Editing a minibinder against a DUF4878 domain-containing protein from Prevotellaceae

Target sequence: MRKLLYFPVLILALACTSAPDAGELAAVAAKGCYDLLIEGKYDDYVAGRYTPDSIPDSYREQLVTNAKMFAGQQQDEHRGIKEVRIVNAKADTARHTAQVFLVFSYGDSTSEEVMVPMVEHRGVWKMK

Starting binder sequence: SREKIEKILIEIMKELFKEIMKLSKEMRKSGNSEKNRKKKKIVKILQSLLSITQDLMIILLEND

Backbone model:
């Protein structure tokens, strides 16, 4: 039946439409999360972190509080993160993980390179 | 039990957070850069422990 052959071909076509480079996708996701943190959108920042699909509200609120604390620490130590740049990323597609390297540019005119471990969950890259 | 472990992990996270917040507040009030350097190192260690605790919490929740 042509429709049965069509269905396997559709699946193969989806597999053959190569996804963008996994490391690049992970890097964009990591930078996007830190851009949200810089903007003070801590709930959205936490949504970019990996959690199981259902978590207790108290745990989620603790994650939001931790994000606020991190931002406060960066403000106290460095006058805040002002810009985040992608340096590099290395993906392990078999393990659905990546290492993303970012540079934080601080308000005190210093910078710091950080490595952000990433996981892919349901096709979406999340920060560990 | 699993529920007991979850409560312990959340309590550890809360205590680590409290200590980090305490040290951060002390650094904001103090202008002494040498004292603040030591507190920065302690805060980084506490943040690493918090991250490990969060990882353990994730593992526990995934196996629920």
């Amino acid at each position: 039946m042509r429709k049965l052959l069509y269905f396997p071909v559709l699946i193969l076509a989806l597999a053959c439409t190569s996804a963008p480079d996994a490391g690049e996708l992970a890097a964009v996701a990591a930078k996007g999360c830190y851009d949200l943190l810089i903007e003070g959108k801590y709930d959205d920042y936490v949504a970019g972190r990996y959690t199981p699909d259902s978590i207790p509200d108290s745990y989620r609120e603790q994650l939001v509080t931790n994000a606020k604390m991190f931002a406060g620490q960066q403000q106290d130590e460095h006058r805040g993160i002002k810009e985040v740049r992608i340096v590099n990323a290395k993906a392990d597609t078999a393990r659905h993980t990546a290492q993303v390297f970012l540079v934080f540019s601080y308000g005190d005119s210093t910078s710091e390179e950080v490595m952000v471990p990433m996981v892919e969950h349901r096709g979406v890259w999340k920060m560990k | 039990s699993r529920e007991k472990i979850e409560k312990i992990l959340i309590e550890i996270m809360k205590e680590l957070f409290k200590e980090i917040m305490k040290l951060s507040k002390e650094m904001r009030k103090s202008g002494n850069s040498e004292k603040n350097r030591k507190k920065k190192k302690i805060v980084k260690i506490l943040q690493s422990l918090l991250s490990i605790t969060q990882d353990l919490m994730i593992i526990l929740l995934e196996n629920d």

All structures and binding outcomes here are predicted by computer, and none is measured.

1. What does Q54E, in the binder's second helix, do to the starting design? Prediction: the modelled interface improves. The starting design cannot be placed reliably on the target, whereas the variant forms a salt bridge from Glu54 to target Arg49. Glutamate is about the size of glutamine, so the added negative charge probably helps to anchor the helix. This variant becomes the reference, the best design so far, on which further edits are made and judged.

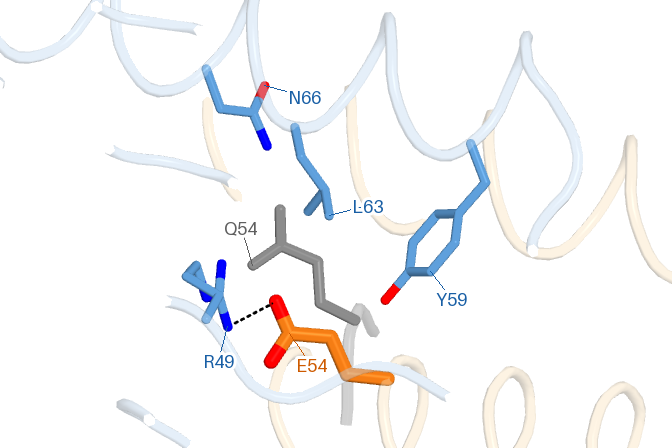
Q54E beside target Arg49, Tyr59, Leu63 and Asn66, with the old side chain gray, the new one orange and target residues blue. Throughout, dashed lines are the polar contacts of just the one model drawn; the text goes by what most predictions agree on, which may be fewer bonds.

2. What follows when F17I replaces an aromatic ring in the first helix? Prediction: the edit is harmless but brings no gain. Isoleucine lies against target Asn66 and Met69 as phenylalanine did, suggesting that the ring is dispensable. Nearby contacts are traded: binder Ile20 gains target Met69, for example, while binder Met21 loses target Phe70. The reference keeps Phe17.

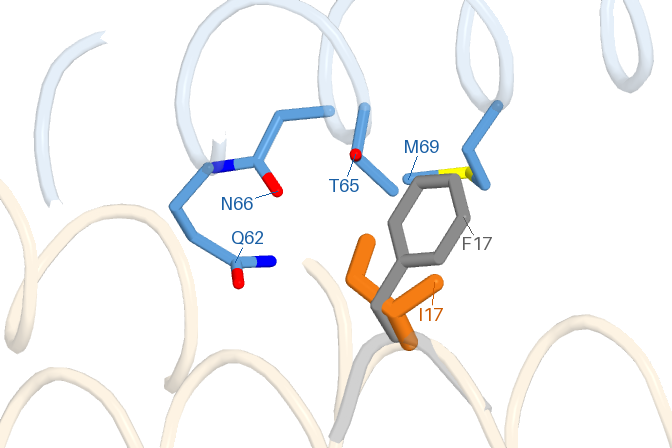
F17I near target Asn66 and Met69, with the old binder laid onto the new pose.

3. How does a positive charge fare in I10K? Prediction: a large loss. Ile10 rests against target Ser58, Tyr59 and Gln62, and with lysine there the binder has no dependable placement. A long, charged side chain may be a poor substitute for compact hydrocarbon beside the tyrosine ring. Ile10 stays.

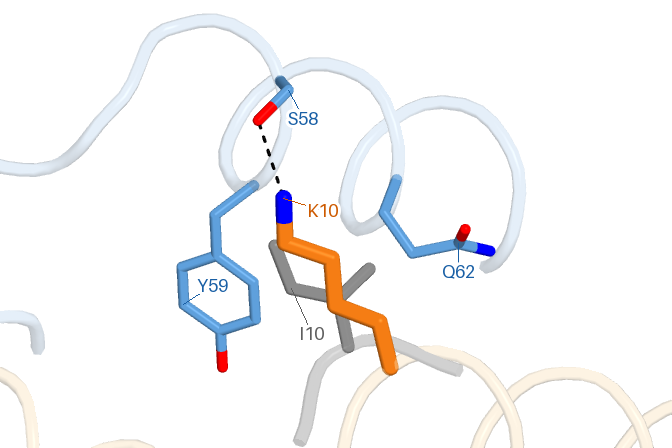
I10K with target Ser58, Tyr59 and Gln62.

4. What happens with the three rings of I10W+M21H+R28Y? Prediction: the modelled interface deteriorates sharply. In the reference, Ile10 sits by target Tyr59, Met21 meets target Phe70 and Gln73, and Arg28 contacts target Glu77 and hydrogen-bonds to target His78. The variant has no clear binding arrangement. Bulk, polarity and charge all change together, so this result alone cannot single out a cause. None of the edits is kept.

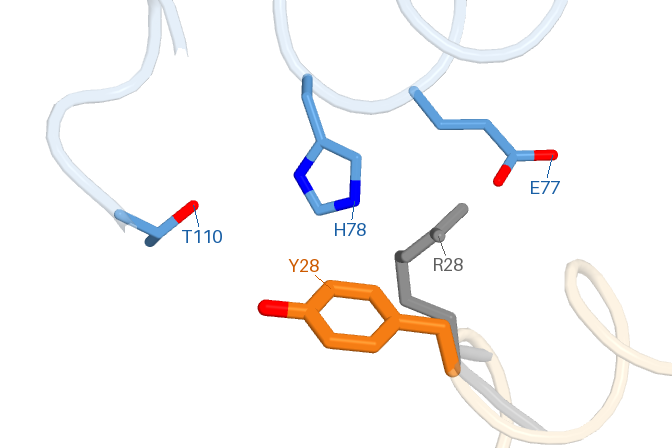
R28Y near target Glu77, His78 and Thr110, with the variant laid onto the earlier design's pose.

5. What does I10W do by itself? Prediction: it is very harmful. Replacing the isoleucine beside target Ser58, Tyr59 and Gln62 is enough to leave the docking uncertain, though that does not clear the other two edits in variant 4. Tryptophan is largely hydrophobic, so size and shape probably matter here too. The reference stands.

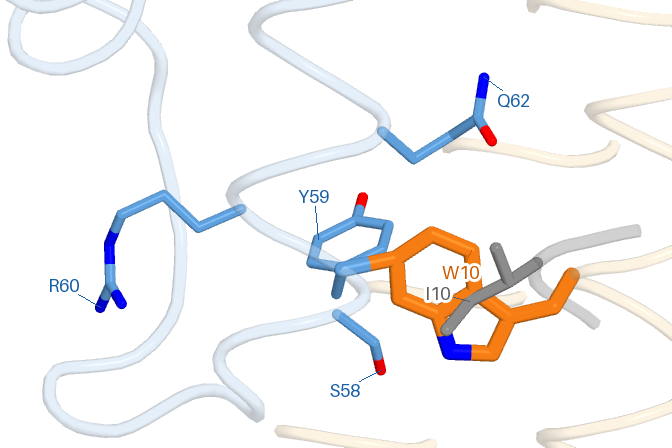
I10W with target Ser58, Tyr59, Arg60 and Gln62.

6. How does I10L+M21T+I58L compare? Prediction: a large loss. The leucines keep the size but alter the branching of Ile10, by target Tyr59, and Ile58, by target Tyr50 and Pro52. Threonine shortens the side chain that reached target Phe70 and Gln73. No reliable complex emerges, and any of these changes in shape could be responsible. All are dropped.

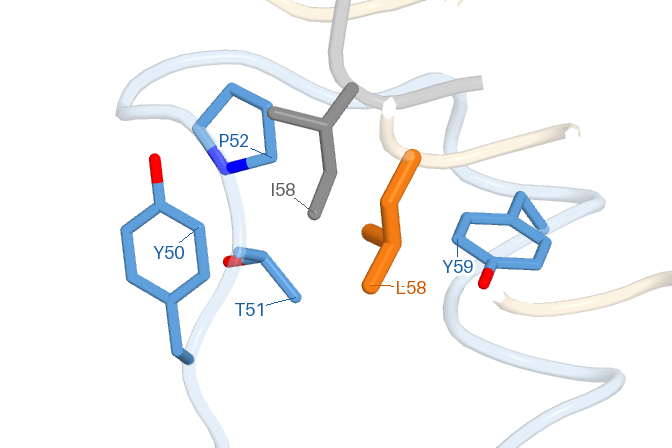
I58L with target Tyr50, Thr51, Pro52 and Tyr59.

7. What comes of shortening a side chain with K14S? Prediction: the edit is helpful. Both lysine and serine contact target Gln62, so the contacts do not explain the gain. The reference now carries Q54E+K14S.

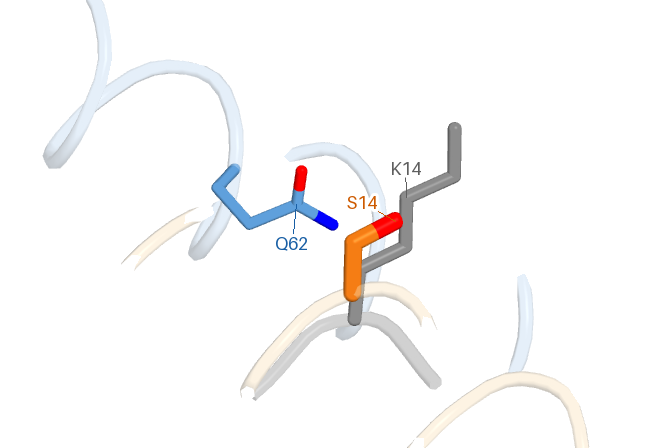
K14S beside target Gln62.

8. What is the effect of K25E+E54D+M57R? Prediction: the modelled interface deteriorates greatly. The binder no longer settles in a definite position, and each edit offers a possible reason. Glu25 puts negative charge near target Glu77, which Lys25 grazed. Asp54 has less reach toward target Arg49, and Arg57 brings a charge where methionine lay against target Tyr59. The reference is unchanged.

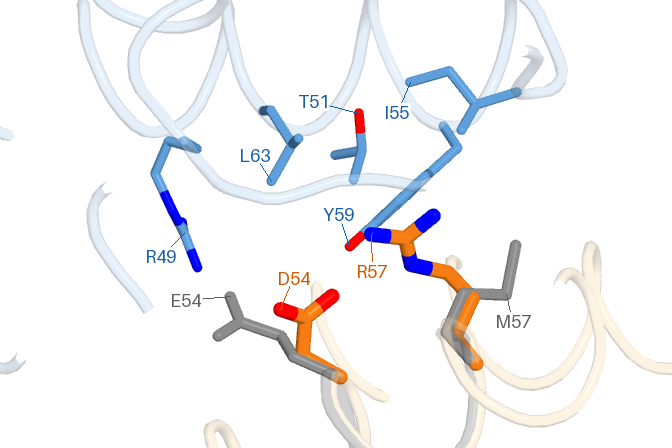
E54D and M57R near target Arg49, Tyr59 and Leu63, with the variant laid onto the earlier design's pose.

9. Does S51K make a difference? Prediction: it is harmful. Ser51 has no lasting contact with the target, while Lys51 just reaches target Lys128. Repulsion between the positive charges may contribute, although the contact is marginal. The edit is set aside.

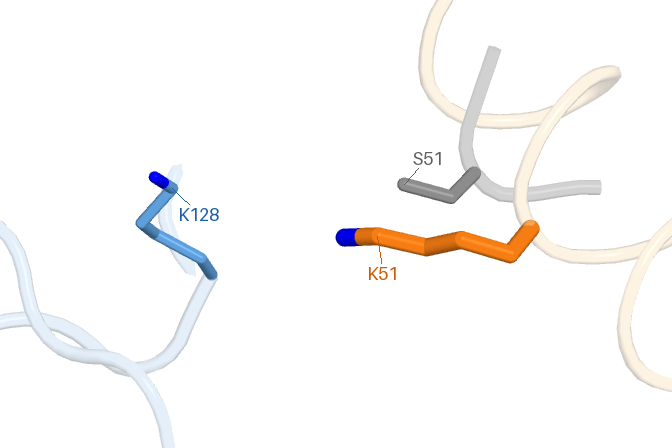
S51K beside target Lys128.

10. Where does F17L+S24N+I58K lead? Prediction: to a large loss. In the reference, Phe17 meets target Asn66 and Met69, Ser24 skims target Gln73 and Glu77, and Ile58 nestles against target Tyr50 and Pro52. The variant cannot be docked with confidence. Lysine against those two rings is a plausible cause, but it is not tested alone. No edit carries forward.

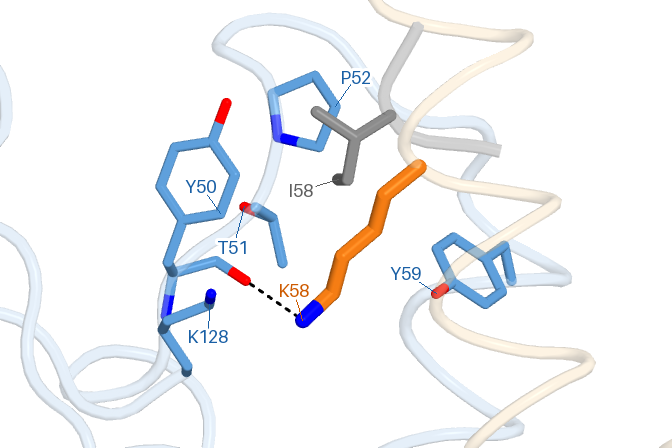
I58K with target Tyr50, Pro52, Tyr59 and Lys128.

11. How does the design respond to S14K+F17V+L56K? Prediction: the modelled interface improves greatly. Val17 keeps the contact with target Met69 and gives up Asn66, the restored Lys14 only brushes target Gln62, and position 56 has no steady target partner before or after. Elsewhere, binder Met13, Ile20 and Arg28 gain target Gln62, Met69 and Asp76, respectively, while binder Ile10, Met21 and Arg28 lose target Gln62, Gln73 and Glu77. The smaller valine may let the first helix settle differently, but the credit belongs to the set, which even undoes the earlier helpful K14S. The reference becomes F17V+Q54E+L56K.

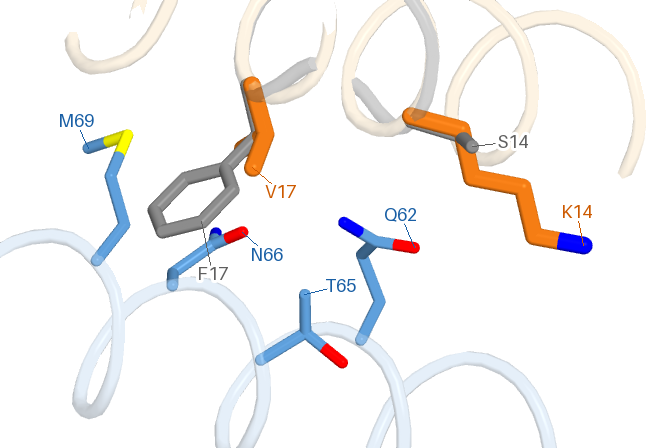
F17V and S14K near target Gln62, Asn66 and Met69, with the old binder laid onto the new pose.

12. What does M13H+E54F+E62M bring? Prediction: a large loss. Phenylalanine cannot make Glu54's salt bridge to target Arg49, and methionine is a poor replacement for Glu62's hydrogen bond to target Tyr50. Histidine puts a polar ring where Met13 fitted against target Tyr59 and Gln62. Any of these could explain why the binder's placement becomes uncertain. The reference holds.

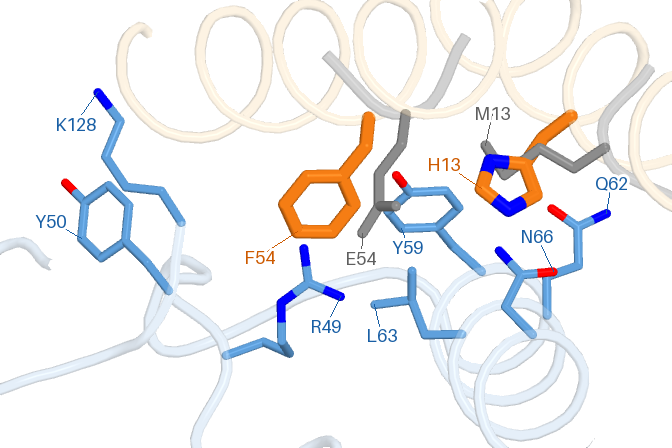
E54F and M13H with target Arg49, Tyr59, Gln62 and Leu63.

13. What about K14H+V43S+L61I? Prediction: the combination is very harmful. Lys14 and Val43 make only glancing contact with target Gln62 and Gln73, whereas Leu61 sits among target Pro52, Ile55, Pro56 and Tyr59. The variant yields no convincing complex. Altered branching in that hydrophobic patch is a reasonable suspect, though the edits are not separated. All three are discarded.

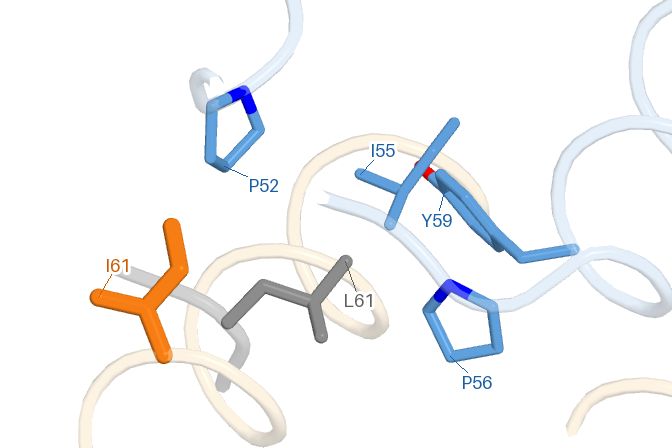
L61I with target Pro52, Ile55, Pro56 and Tyr59.

14. How does L61R fare? Prediction: the modelled interface deteriorates. Arginine retains target Pro52 and Ile55 and adds a hydrogen bond to the backbone of target Ser54, but loses Pro56 and Tyr59. Binder Ile10 also loses target Ser58. The new polar bond apparently does not repay the lost packing, and Leu61 stays.

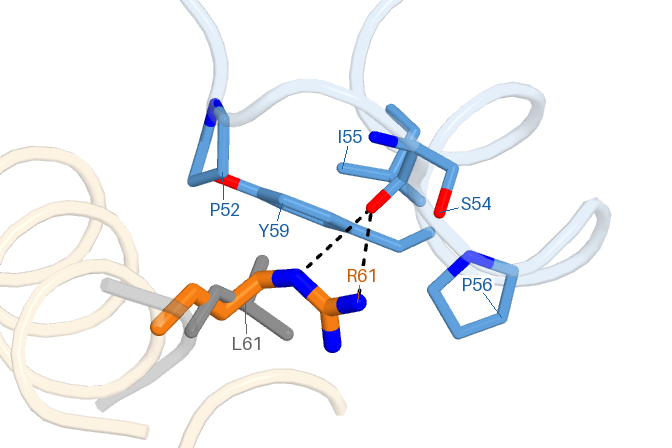
L61R with target Pro52, Ser54, Ile55, Pro56 and Tyr59.

15. What results from V43I+S51K+L60V? Prediction: a gain. The edited residues explain little: Ile43 still only grazes target Gln73, position 60 has no steady target contact, and Lys51 lies near the like charge of target Arg49. The benefit may arise elsewhere, as binder Lys44 gains a salt bridge with target Glu77 and binder Ile58 reaches target Tyr59, although binder Arg28 loses packing against target Asp76. S51K alone was harmful on an earlier reference, so it may simply be tolerated here. All three edits enter the reference.

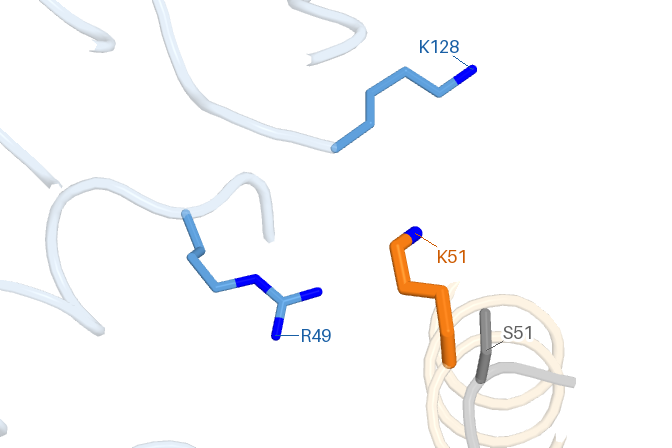
S51K with target Arg49 and Lys128.

16. What changes with the smaller, more polar side chain of I58T? Prediction: the modelled interface holds about level. Ile58 contacts target Tyr50, Thr51 and Tyr59, and threonine keeps only Tyr50. That contact, made by a similarly branched residue, may be sufficient. The reference retains Ile58.

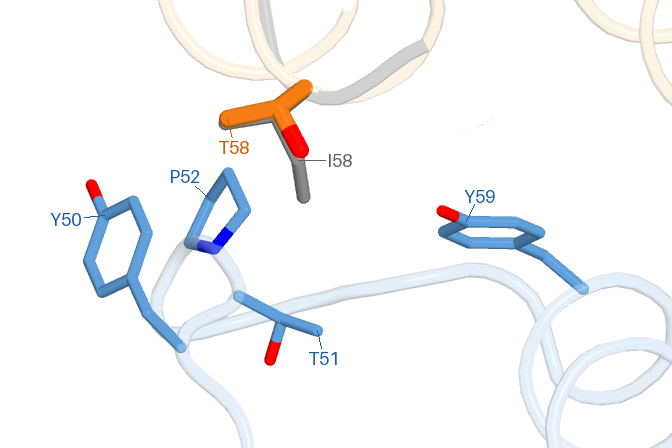
I58T with target Tyr50, Thr51, Pro52 and Tyr59.

17. How does K40H+E54W+I58Y turn out? Prediction: a large loss. Trp54 lies against target Arg49 and Leu63 but lacks glutamate's salt bridge to Arg49 and hydrogen bond to Asn66. Tyr58 keeps target Tyr50 and trades Thr51 and Tyr59 for Lys128, while His40 makes a faint new contact with target Glu77. Other contacts shift along both helices. Losing Glu54's polar bonds is a likely contributor, though no variant isolates it here. The edits are not kept.

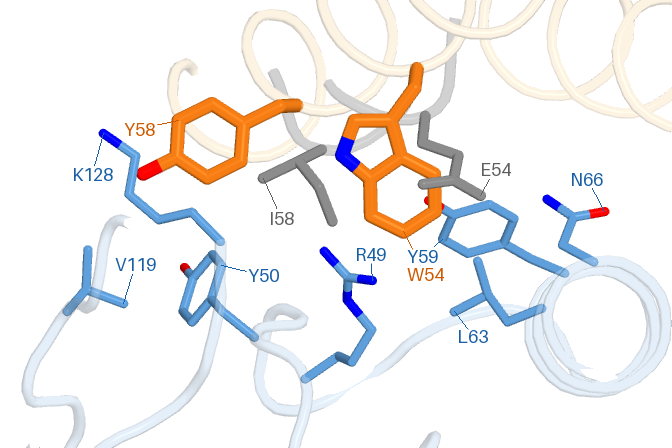
E54W and I58Y with target Arg49, Tyr50, Leu63, Asn66 and Lys128.

The best design overall is variant 15, which differs from the start by F17V+V43I+S51K+Q54E+L56K+L60V. It shows a large predicted gain over the starting design, and its interface is modelled with confidence.

Final binder sequence: SREKIEKILIEIMKELVKEIMKLSKEMRKSGNSEKNRKKKKIIKILQSLLKITEDKMIIVLEND

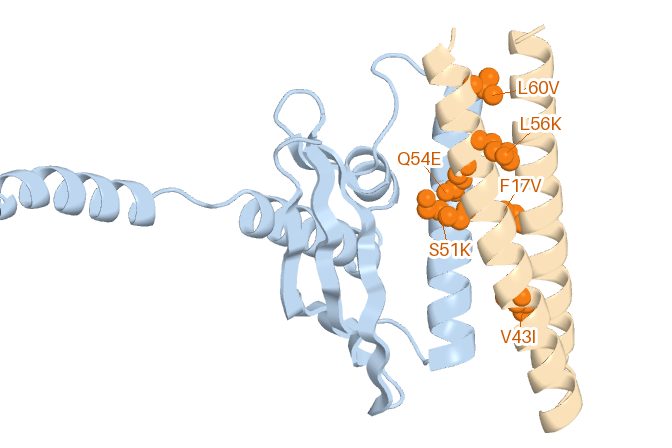
The final complex, with the target pale blue, the binder pale orange and side chains that differ from the start shown as orange spheres.

Against this target, the predictions favor a glutamate at binder position 54, where it pairs with target Arg49, hydrogen-bonds to Asn66 and rests against Leu63. They also favor nonaromatic hydrophobic side chains around target Tyr59, supplied by binder Ile10, Met13, Met57, Ile58 and Leu61. Single edits support Ile10 and Leu61 most directly, while position 58 tolerates threonine.

Binder Val17, Ile20 and Met21 cover target Met69, with no apparent need for a ring at position 17. Polar links complete the best model, joining binder Ser24, Arg28, Lys44 and Glu62 to target Gln73, Asp76, Glu77 and Tyr50, respectively, though none is tested alone.

The predictions argue against lysine or tryptophan at binder position 10 and arginine at 61. Less directly, because the evidence comes from combined edits, they argue against lysine or tyrosine at 58 and against replacing Glu54. Added positive charge near target Arg49 and Lys128 calls for caution, since it appears in a predicted gain only alongside other edits.